# Reading a nanobody interface on a yippee-like protein

A leucine in a loop of the target, a yippee-like protein from Dimargaritaceae, meets both CDR2 and CDR3 of the starting nanobody. Every structure and binding effect here comes from computation rather than measurement.

Target: MGMKHKVYMDPKAVYSCSHCETHFTVQSELVSKNFTGRHGAAYLFHTVANVYDGKPCERTMLTGDHIVCDLYCMGCMHIVGWKYIKAFTKTEKYKENKSILEISILNRPRK

Starting nanobody: EVQLQASGGGLVQAGGSLRLSCAASGRTSSINAMAWFRQAPGKEREFVTAINRSIGSTSYTDSVKGRFTISRDNAKNTVYLEMNSLKPEDTAVYYCATLNAKDDWGYKRPELYNYWGQGTQVTVSS

Predicted complex (target, then binder):
């Protein structure tokens, strides 16, 4: 019957907006921590909620051309990352329909 | 840990050419991109060019497009900067740097780079 060698257990580990605490996604959606964005480190997630999608536009990244849209927090309307709509380079297609959130604007899950 | 050795700088007349090189050693498998930045006296370090390690795609700051070319030799973990039609305003210390992070807007921002070379002086006389 012991619960724990964990000091605490959180069955839901939420990433949220650092300004207004809008919930965006959970730890189980995390694909990669190895990205950068406008303001520093960025994480790639399978699914992000509670955002507005901006207008799709072409963007040339160091990994090739993409179509992306900015993501805006529904709570405060700050830009929080972007969504990959299309990747024109074959090795980058794994990013399609996944979203980047910028770490500088996130409250990360507590242990 | 990555160590970077930049070389190839020197004094050259306006209109001349130089070729810089930057060799990476150590734990190079984590490198996603390599870049050149430059810093003139009294100025902030500014982005010059970058190249993606795996696909070879490149980016250049506007003032060097058509004059500078970055290339990579993956077998030697080395990047090169061919600098042609040099102008006095190209005078700076040129630094190479490596970035571990993938695919971003951040590759032009020096604060996001993981490792830096010691720099090599380029001086272009009028």
């Amino acid at each position: 019957m012991g619960m724990k060698h964990k000091v605490y257990m959180d069955p839901k580990a939420v990433y949220s907006c650092s300004h207004c605490e809008t919930h965006f996604t959970v730890q189980s959606e995390l694909v990669s921590k190895n990205f950068t964005g406008r303001h520093g480190a960025a994480y790639l997630f399978h699914t992000v909620a509670n955002v507005y999608d901006g207008k799709p536009c072409e963007r040339t990244m160091l990994t090739g051309d993409h179509i992306v849209c900015d993501l805006y927090c529904m709570g405060c309307m700050h830009i929080v990352g972007w969504k990959y709509i299309k990747a024109f380079t074959k090795t980058e297609k794994y990013k399609e329909n996944k979203s980047i959130l910028e770490i500088s604007i996130l409250n990360r899950p507590r242990k | 840990e990555v160590q970077l050795q930049a070389s190839g700088g020197g004094l050259v007349q306006a209109g001349g050419s130089l070729r810089l090189s930057c060799a990476a050693s150590g734990r190079t498998s984590s490198i996603n991109a390599m870049a050149w930045f430059r810093q003139a006296p009294g100025k902030e370090r500014e982005f010059v060019t970058a190249i993606n390690r795996s696909i070879g795609s490149t980016s250049y700051t506007d003032s060097v497009k058509g004059r500078f070319t970055i290339s990579r030799d993956n077998a030697k973990n080395t990047v090169y900067l061919e600098m042609n039609s040099l102008k006095p305003e190209d005078t700076a210390v040129y630094y190479c740097a490596t970035l571990n992070a993938k695919d971003d807007w951040g590759y032009k921002r020096p604060e996001l780079y993981n490792y830096w070379g010691q720099g090599t002086q380029v001086t272009v006389s009028s």

Numbering runs sequentially along each chain, without an antibody scheme. Each mutant is made from, and compared with, the template: the best design so far. All substitutions are in the nanobody.

## I55F

Q: I55 in CDR2 rests on target T63 and T89. On predicted binding, keep or toss I55F?

A: Toss; predicted binding worsens. No reliable pose emerges, perhaps because a rigid ring fits poorly between these threonines.

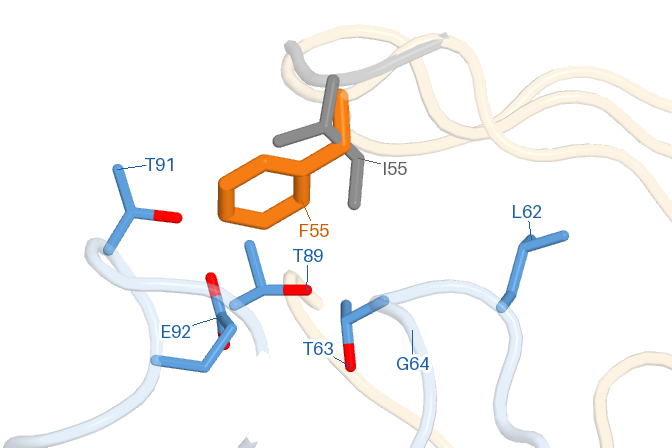
I55F overlaid on the template's pose near target T63 and T89, with the old side chain gray, the new orange and the target blue. Dashes in these pictures mark polar contacts in a single prediction; the discussion ignores those that don't recur across predictions.

## A50I+S57Y

Q: In CDR2, A50 touches target L62 and S57 hydrogen-bonds to its backbone. Does the model rate A50I+S57Y helpful, harmful or neutral?

A: Neutral, so the template stays. Both new side chains touch L62, and Y57 reaches target G64. N52 takes over the backbone bond, possibly making this an even trade.

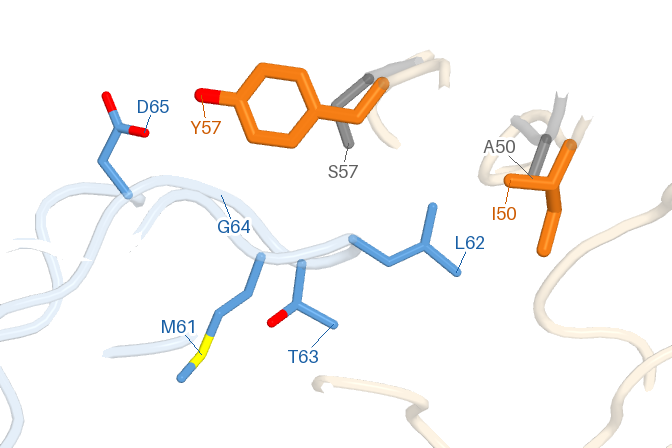
A50I+S57Y beside target L62 and G64.

## A33M

Q: A33 in CDR1 only grazes target L62. How does A33M stack up against the template on predicted binding?

A: Behind it, with no dependable pose. Methionine may crowd the nanobody's own loops.

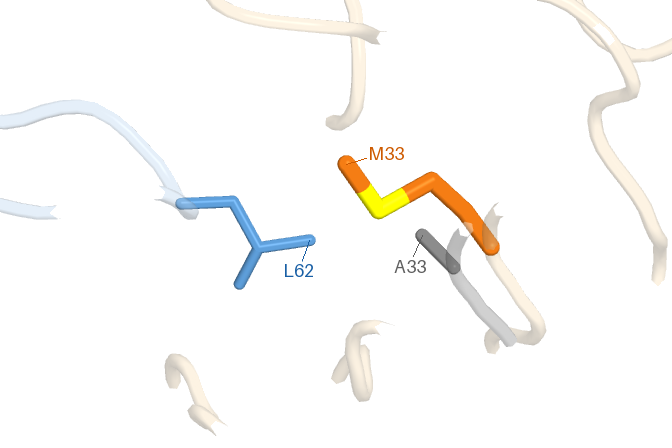
A33M near target L62.

## S57R

Q: S57 hydrogen-bonds to the backbone of target L62. Is binding expected to be better or worse with S57R?

A: Better, and this mutant becomes the template. R57 lies along target L62 and G64 and forms a salt bridge with D65, while nanobody D104 gains one with target R59. Arginine probably suits this spot by combining reach with a charge that tyrosine lacks.

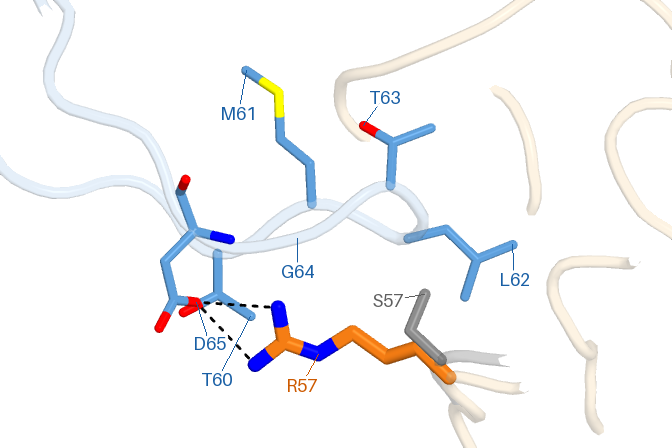
S57R with target L62, G64 and D65.

## N52L

Q: N52 in CDR2 leans on target L62. Is the computed effect of N52L on affinity positive, negative or null?

A: Strongly negative. L52 touches target L62 and T63, but nanobody I55 leaves T63 and R57 loses its salt bridge. Asparagine's polar amide may help shape CDR2.

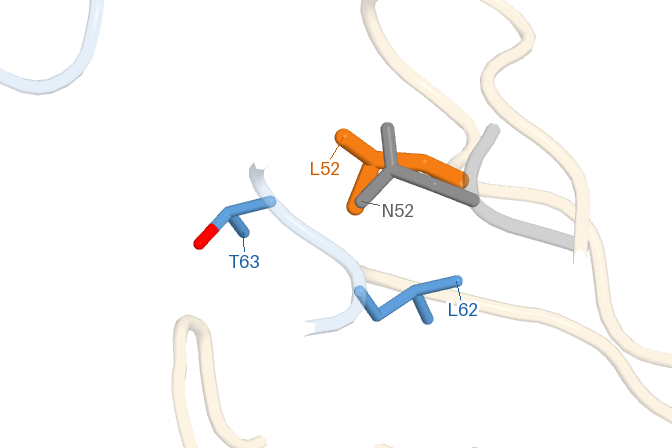
N52L against target L62 and T63.

## G106S

Q: G106 in CDR3 brushes target T36. Going by predicted binding, keep or toss G106S?

A: Toss; binding is expected to weaken. Serine bonds to the backbone of target G37, but nanobody D103 loses contacts with F35, T36 and M61. The loop may need glycine's flexibility.

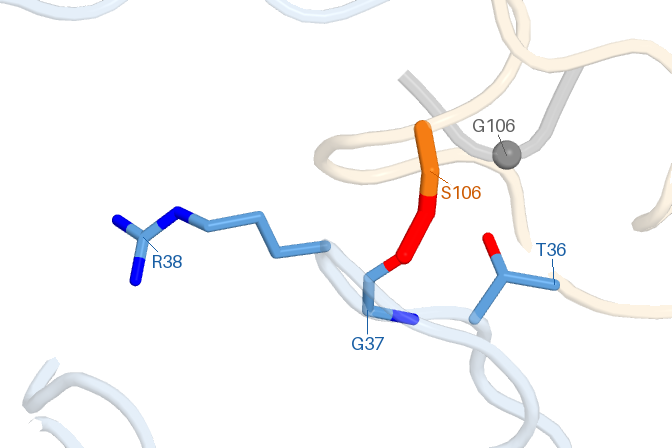
G106S beside target T36, G37 and R38.

## D104Q

Q: D104 in CDR3 touches target G37 and W82 and pairs with R59. Does D104Q help, hurt or leave predicted binding alone?

A: It hurts badly. Glutamine barely reaches the target, and nanobody K102 loses its salt bridge with E92. Losing the negative charge is a likely cause, though added length may contribute.

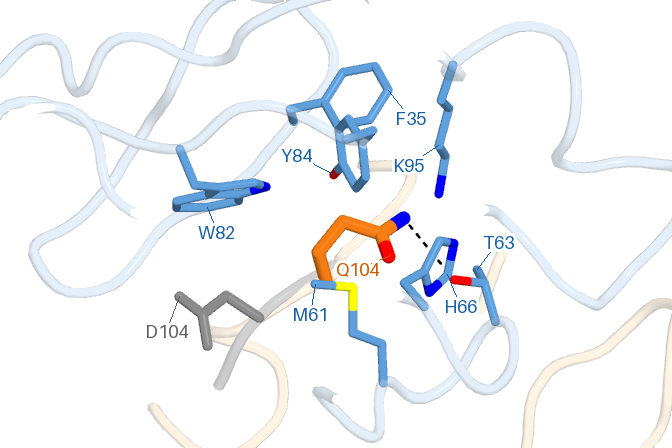
D104Q with target M61, T63, W82 and Y84.

## N100H+Y107L

Q: In CDR3, N100's backbone bonds to target N34, and Y107 rests on L62. Where does N100H+Y107L stand against the template on modelled binding?

A: Far behind. Without a credible pose, contacts offer no explanation, and neither substitution can be singled out.

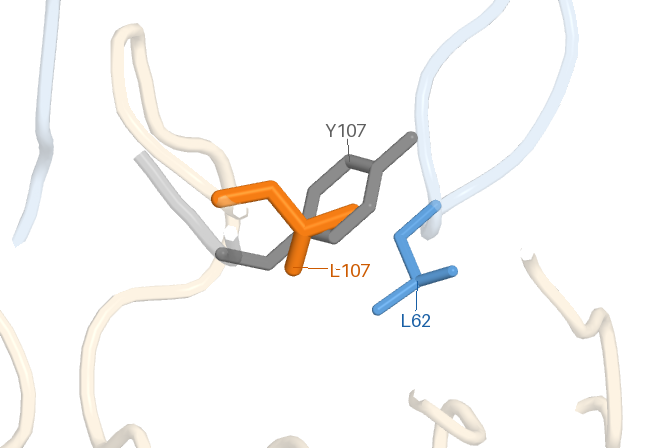
Y107L overlaid on the template's pose near target L62.

## A101M

Q: A101 in CDR3 touches target N34 and F35 and bonds to N34 through its backbone. Does A101M leave predicted binding better or worse?

A: Worse. Methionine extends to target T36 and A41, but its backbone bond disappears and nanobody D103 loses contacts. The bulk may displace the loop.

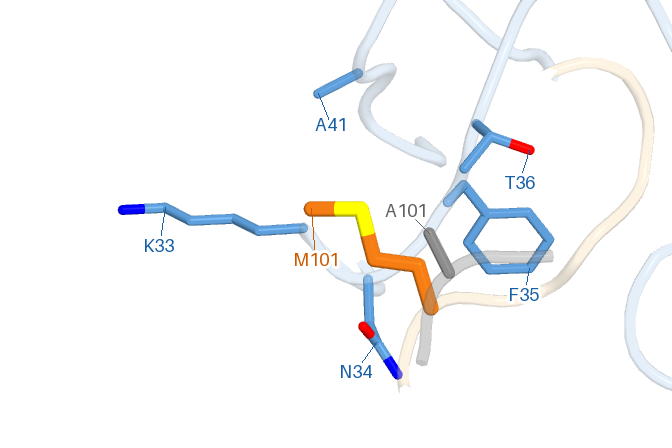
A101M among target N34, F35, T36 and A41.

## A33G

Q: A33 makes only glancing contact with target L62. Is the predicted effect of A33G on affinity positive, negative or null?

A: Strongly negative. Glycine still grazes L62, but nanobody K102 loses a backbone bond to T36 and D104 loses its salt bridge. Since methionine also fares poorly, alanine may be the size that supports the binding loops.

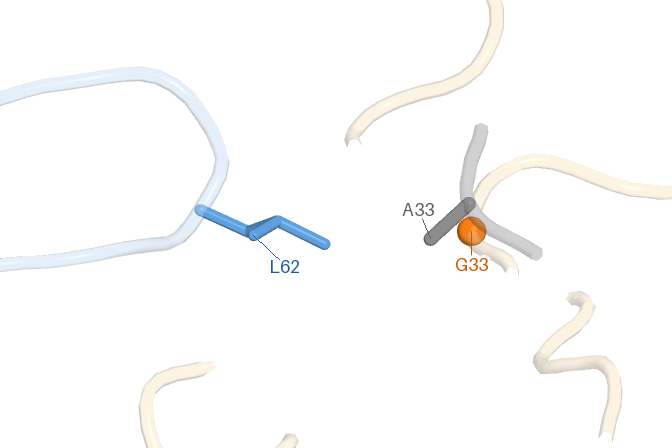
A33G near target L62.

## K102H+Y107N

Q: K102 in CDR3 bonds backbone to backbone with target N34 and T36, touches F35 and T63, and engages E92 and Y94. Y107 rests on target L62. On computed binding, keep or toss K102H+Y107N?

A: Keep; predicted binding improves, and both substitutions join R57 in the template. H102 retains the backbone bonds and hydrogen-bonds to target E92 and K95, while N107 bonds to G37's backbone. Histidine can donate and accept hydrogen bonds, which may suit these mixed charges, but neither substitution is tested alone.

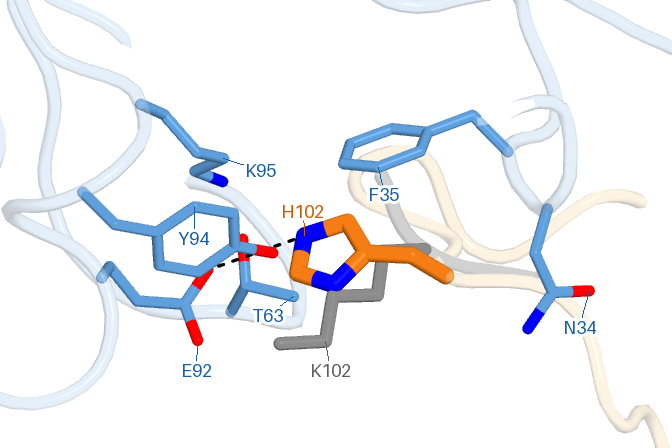
K102H with target F35, E92, Y94 and K95.

## A101G+L112F

Q: In CDR3, A101 touches target N34 and F35, and L112 touches G40. Is A101G+L112F predicted to help, hurt or be neutral?

A: It hurts. F112 spreads across target T36, R38, H39 and G40, but G101 barely makes contact, and nanobody N100, H102 and D103 lose hydrogen bonds. Either substitution could be unsettling the loop.

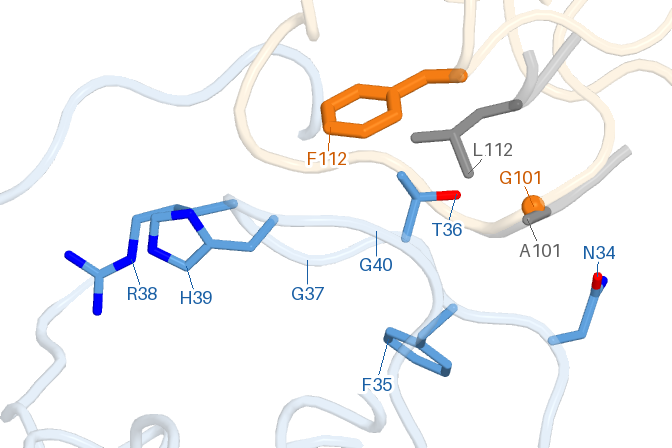
A101G+L112F along target N34 through G40.

## D104N

Q: In this template, D104 touches target M61, bonds to L62, T63 and Y84, and forms a salt bridge with K95 despite nearby E92. How does D104N compare on predicted binding?

A: It falls far behind. Asparagine gives up that network and merely rests on target T36. It is nearly aspartate's size, so this result and D104Q together point to charge.

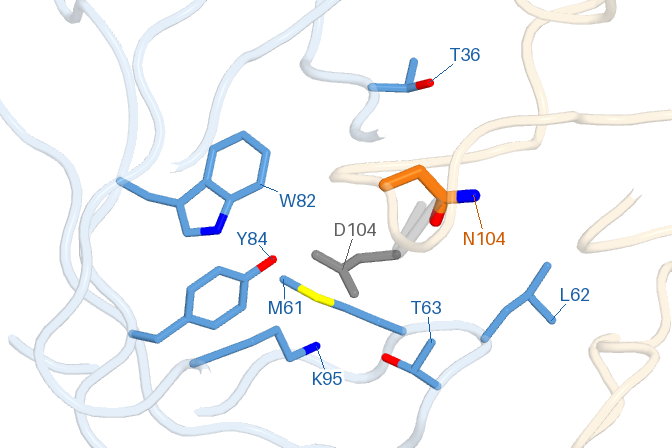
D104N with target T36, T63, Y84 and K95.

## I55R

Q: I55 now rests on target T63. Is modelled binding better or worse with I55R?

A: Much worse. Arginine only skims target T63 and T89. With phenylalanine also behind, the position seems to prefer a compact, branched hydrophobic side chain.

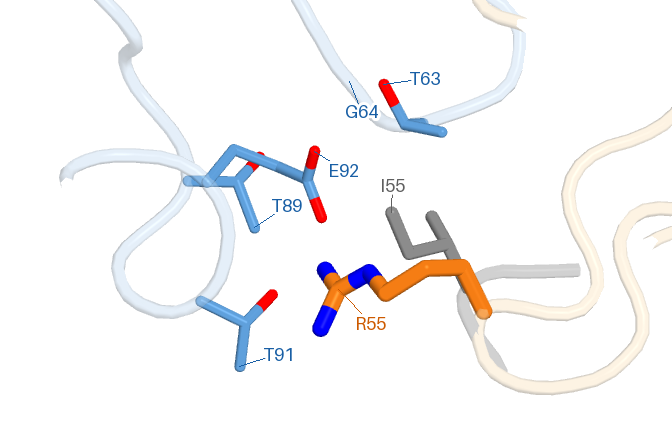
I55R near target T63 and T89.

## W105F

Q: W105 in CDR3 lies against target G37, R38, R59, M61 and W82. Is W105F's expected effect on affinity positive, negative or null?

A: Strongly negative. Phenylalanine keeps G37, R38 and W82 but loses R59 and M61. Spanning this patch probably takes tryptophan's larger ring system.

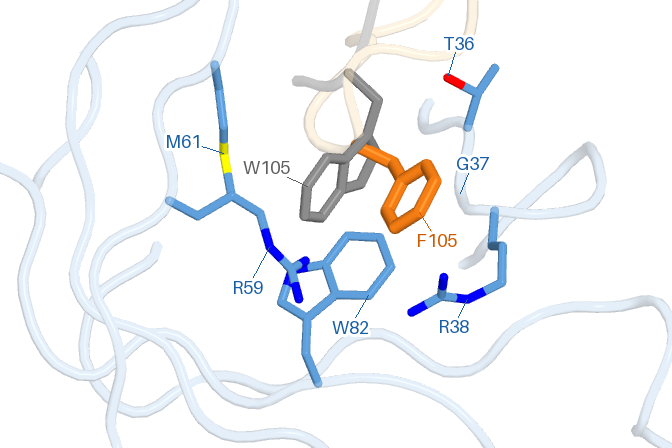
W105F among target R38, R59, M61 and W82.

## R109K

Q: R109 in CDR3 touches target H39. For predicted binding, keep or toss R109K?

A: Either; predicted binding is about level, and the template retains arginine. Lysine stays on H39 and bonds to its backbone, suggesting that both long, basic side chains serve.

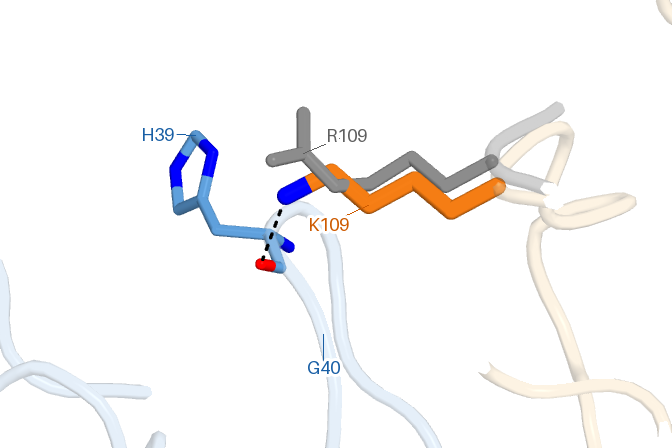
R109K beside target H39 and G40.

## N52F+N107A

Q: N52 leans on target L62, and N107 bonds to the backbone of target G37. Does the model rate N52F+N107A helpful, harmful or neutral?

A: Very harmful. F52 still touches L62, but A107 loses the bond and only grazes target T36. N52L hints that a hydrophobic residue at 52 is costly, though the blame here cannot be divided.

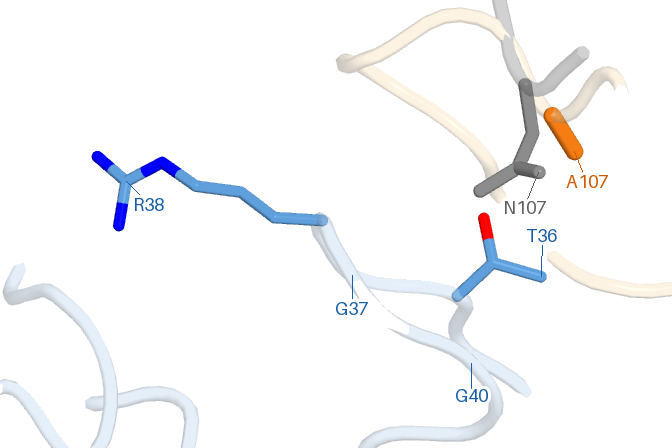
N107A near target T36 and G37.

## The best design

S57R+K102H+Y107N is predicted to bind far better than the starting nanobody, with moderate confidence in the modelled interface.

Its sequence: EVQLQASGGGLVQAGGSLRLSCAASGRTSSINAMAWFRQAPGKEREFVTAINRSIGRTSYTDSVKGRFTISRDNAKNTVYLEMNSLKPEDTAVYYCATLNAHDDWGNKRPELYNYWGQGTQVTVSS

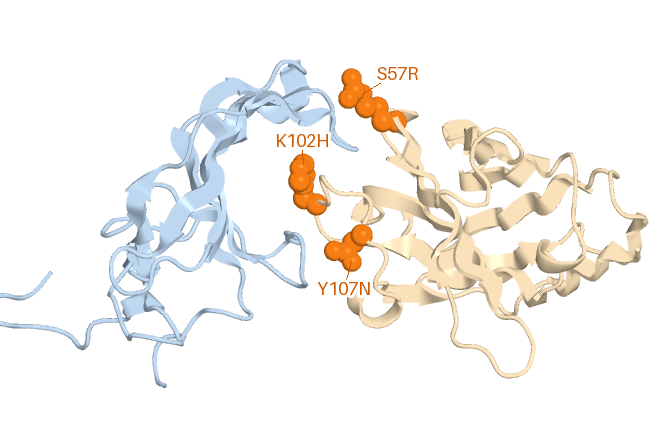
The whole complex, with the target pale blue, the nanobody pale orange and the substituted side chains as orange spheres.

## What this target wants from a binder

The predictions favor a CDR3 that bonds to the backbone of target N34 through G37. It carries an aspartate at 104 near target Y84 and K95, and a tryptophan at 105 reaching R59, M61 and W82. H102 and N107 are favored as a pair, and 109 accepts arginine or lysine.

In CDR2, they favor arginine at 57 facing target D65, asparagine at 52 beside L62, and isoleucine at 55 on T63. Elsewhere, small residues fare best: alanine at 33 and 101, and glycine at 106.

They argue against neutralizing D104, shrinking W105, making 52 hydrophobic or enlarging 55. Extra contacts at one position are a poor trade when neighbors lose their hydrogen bonds or salt bridges.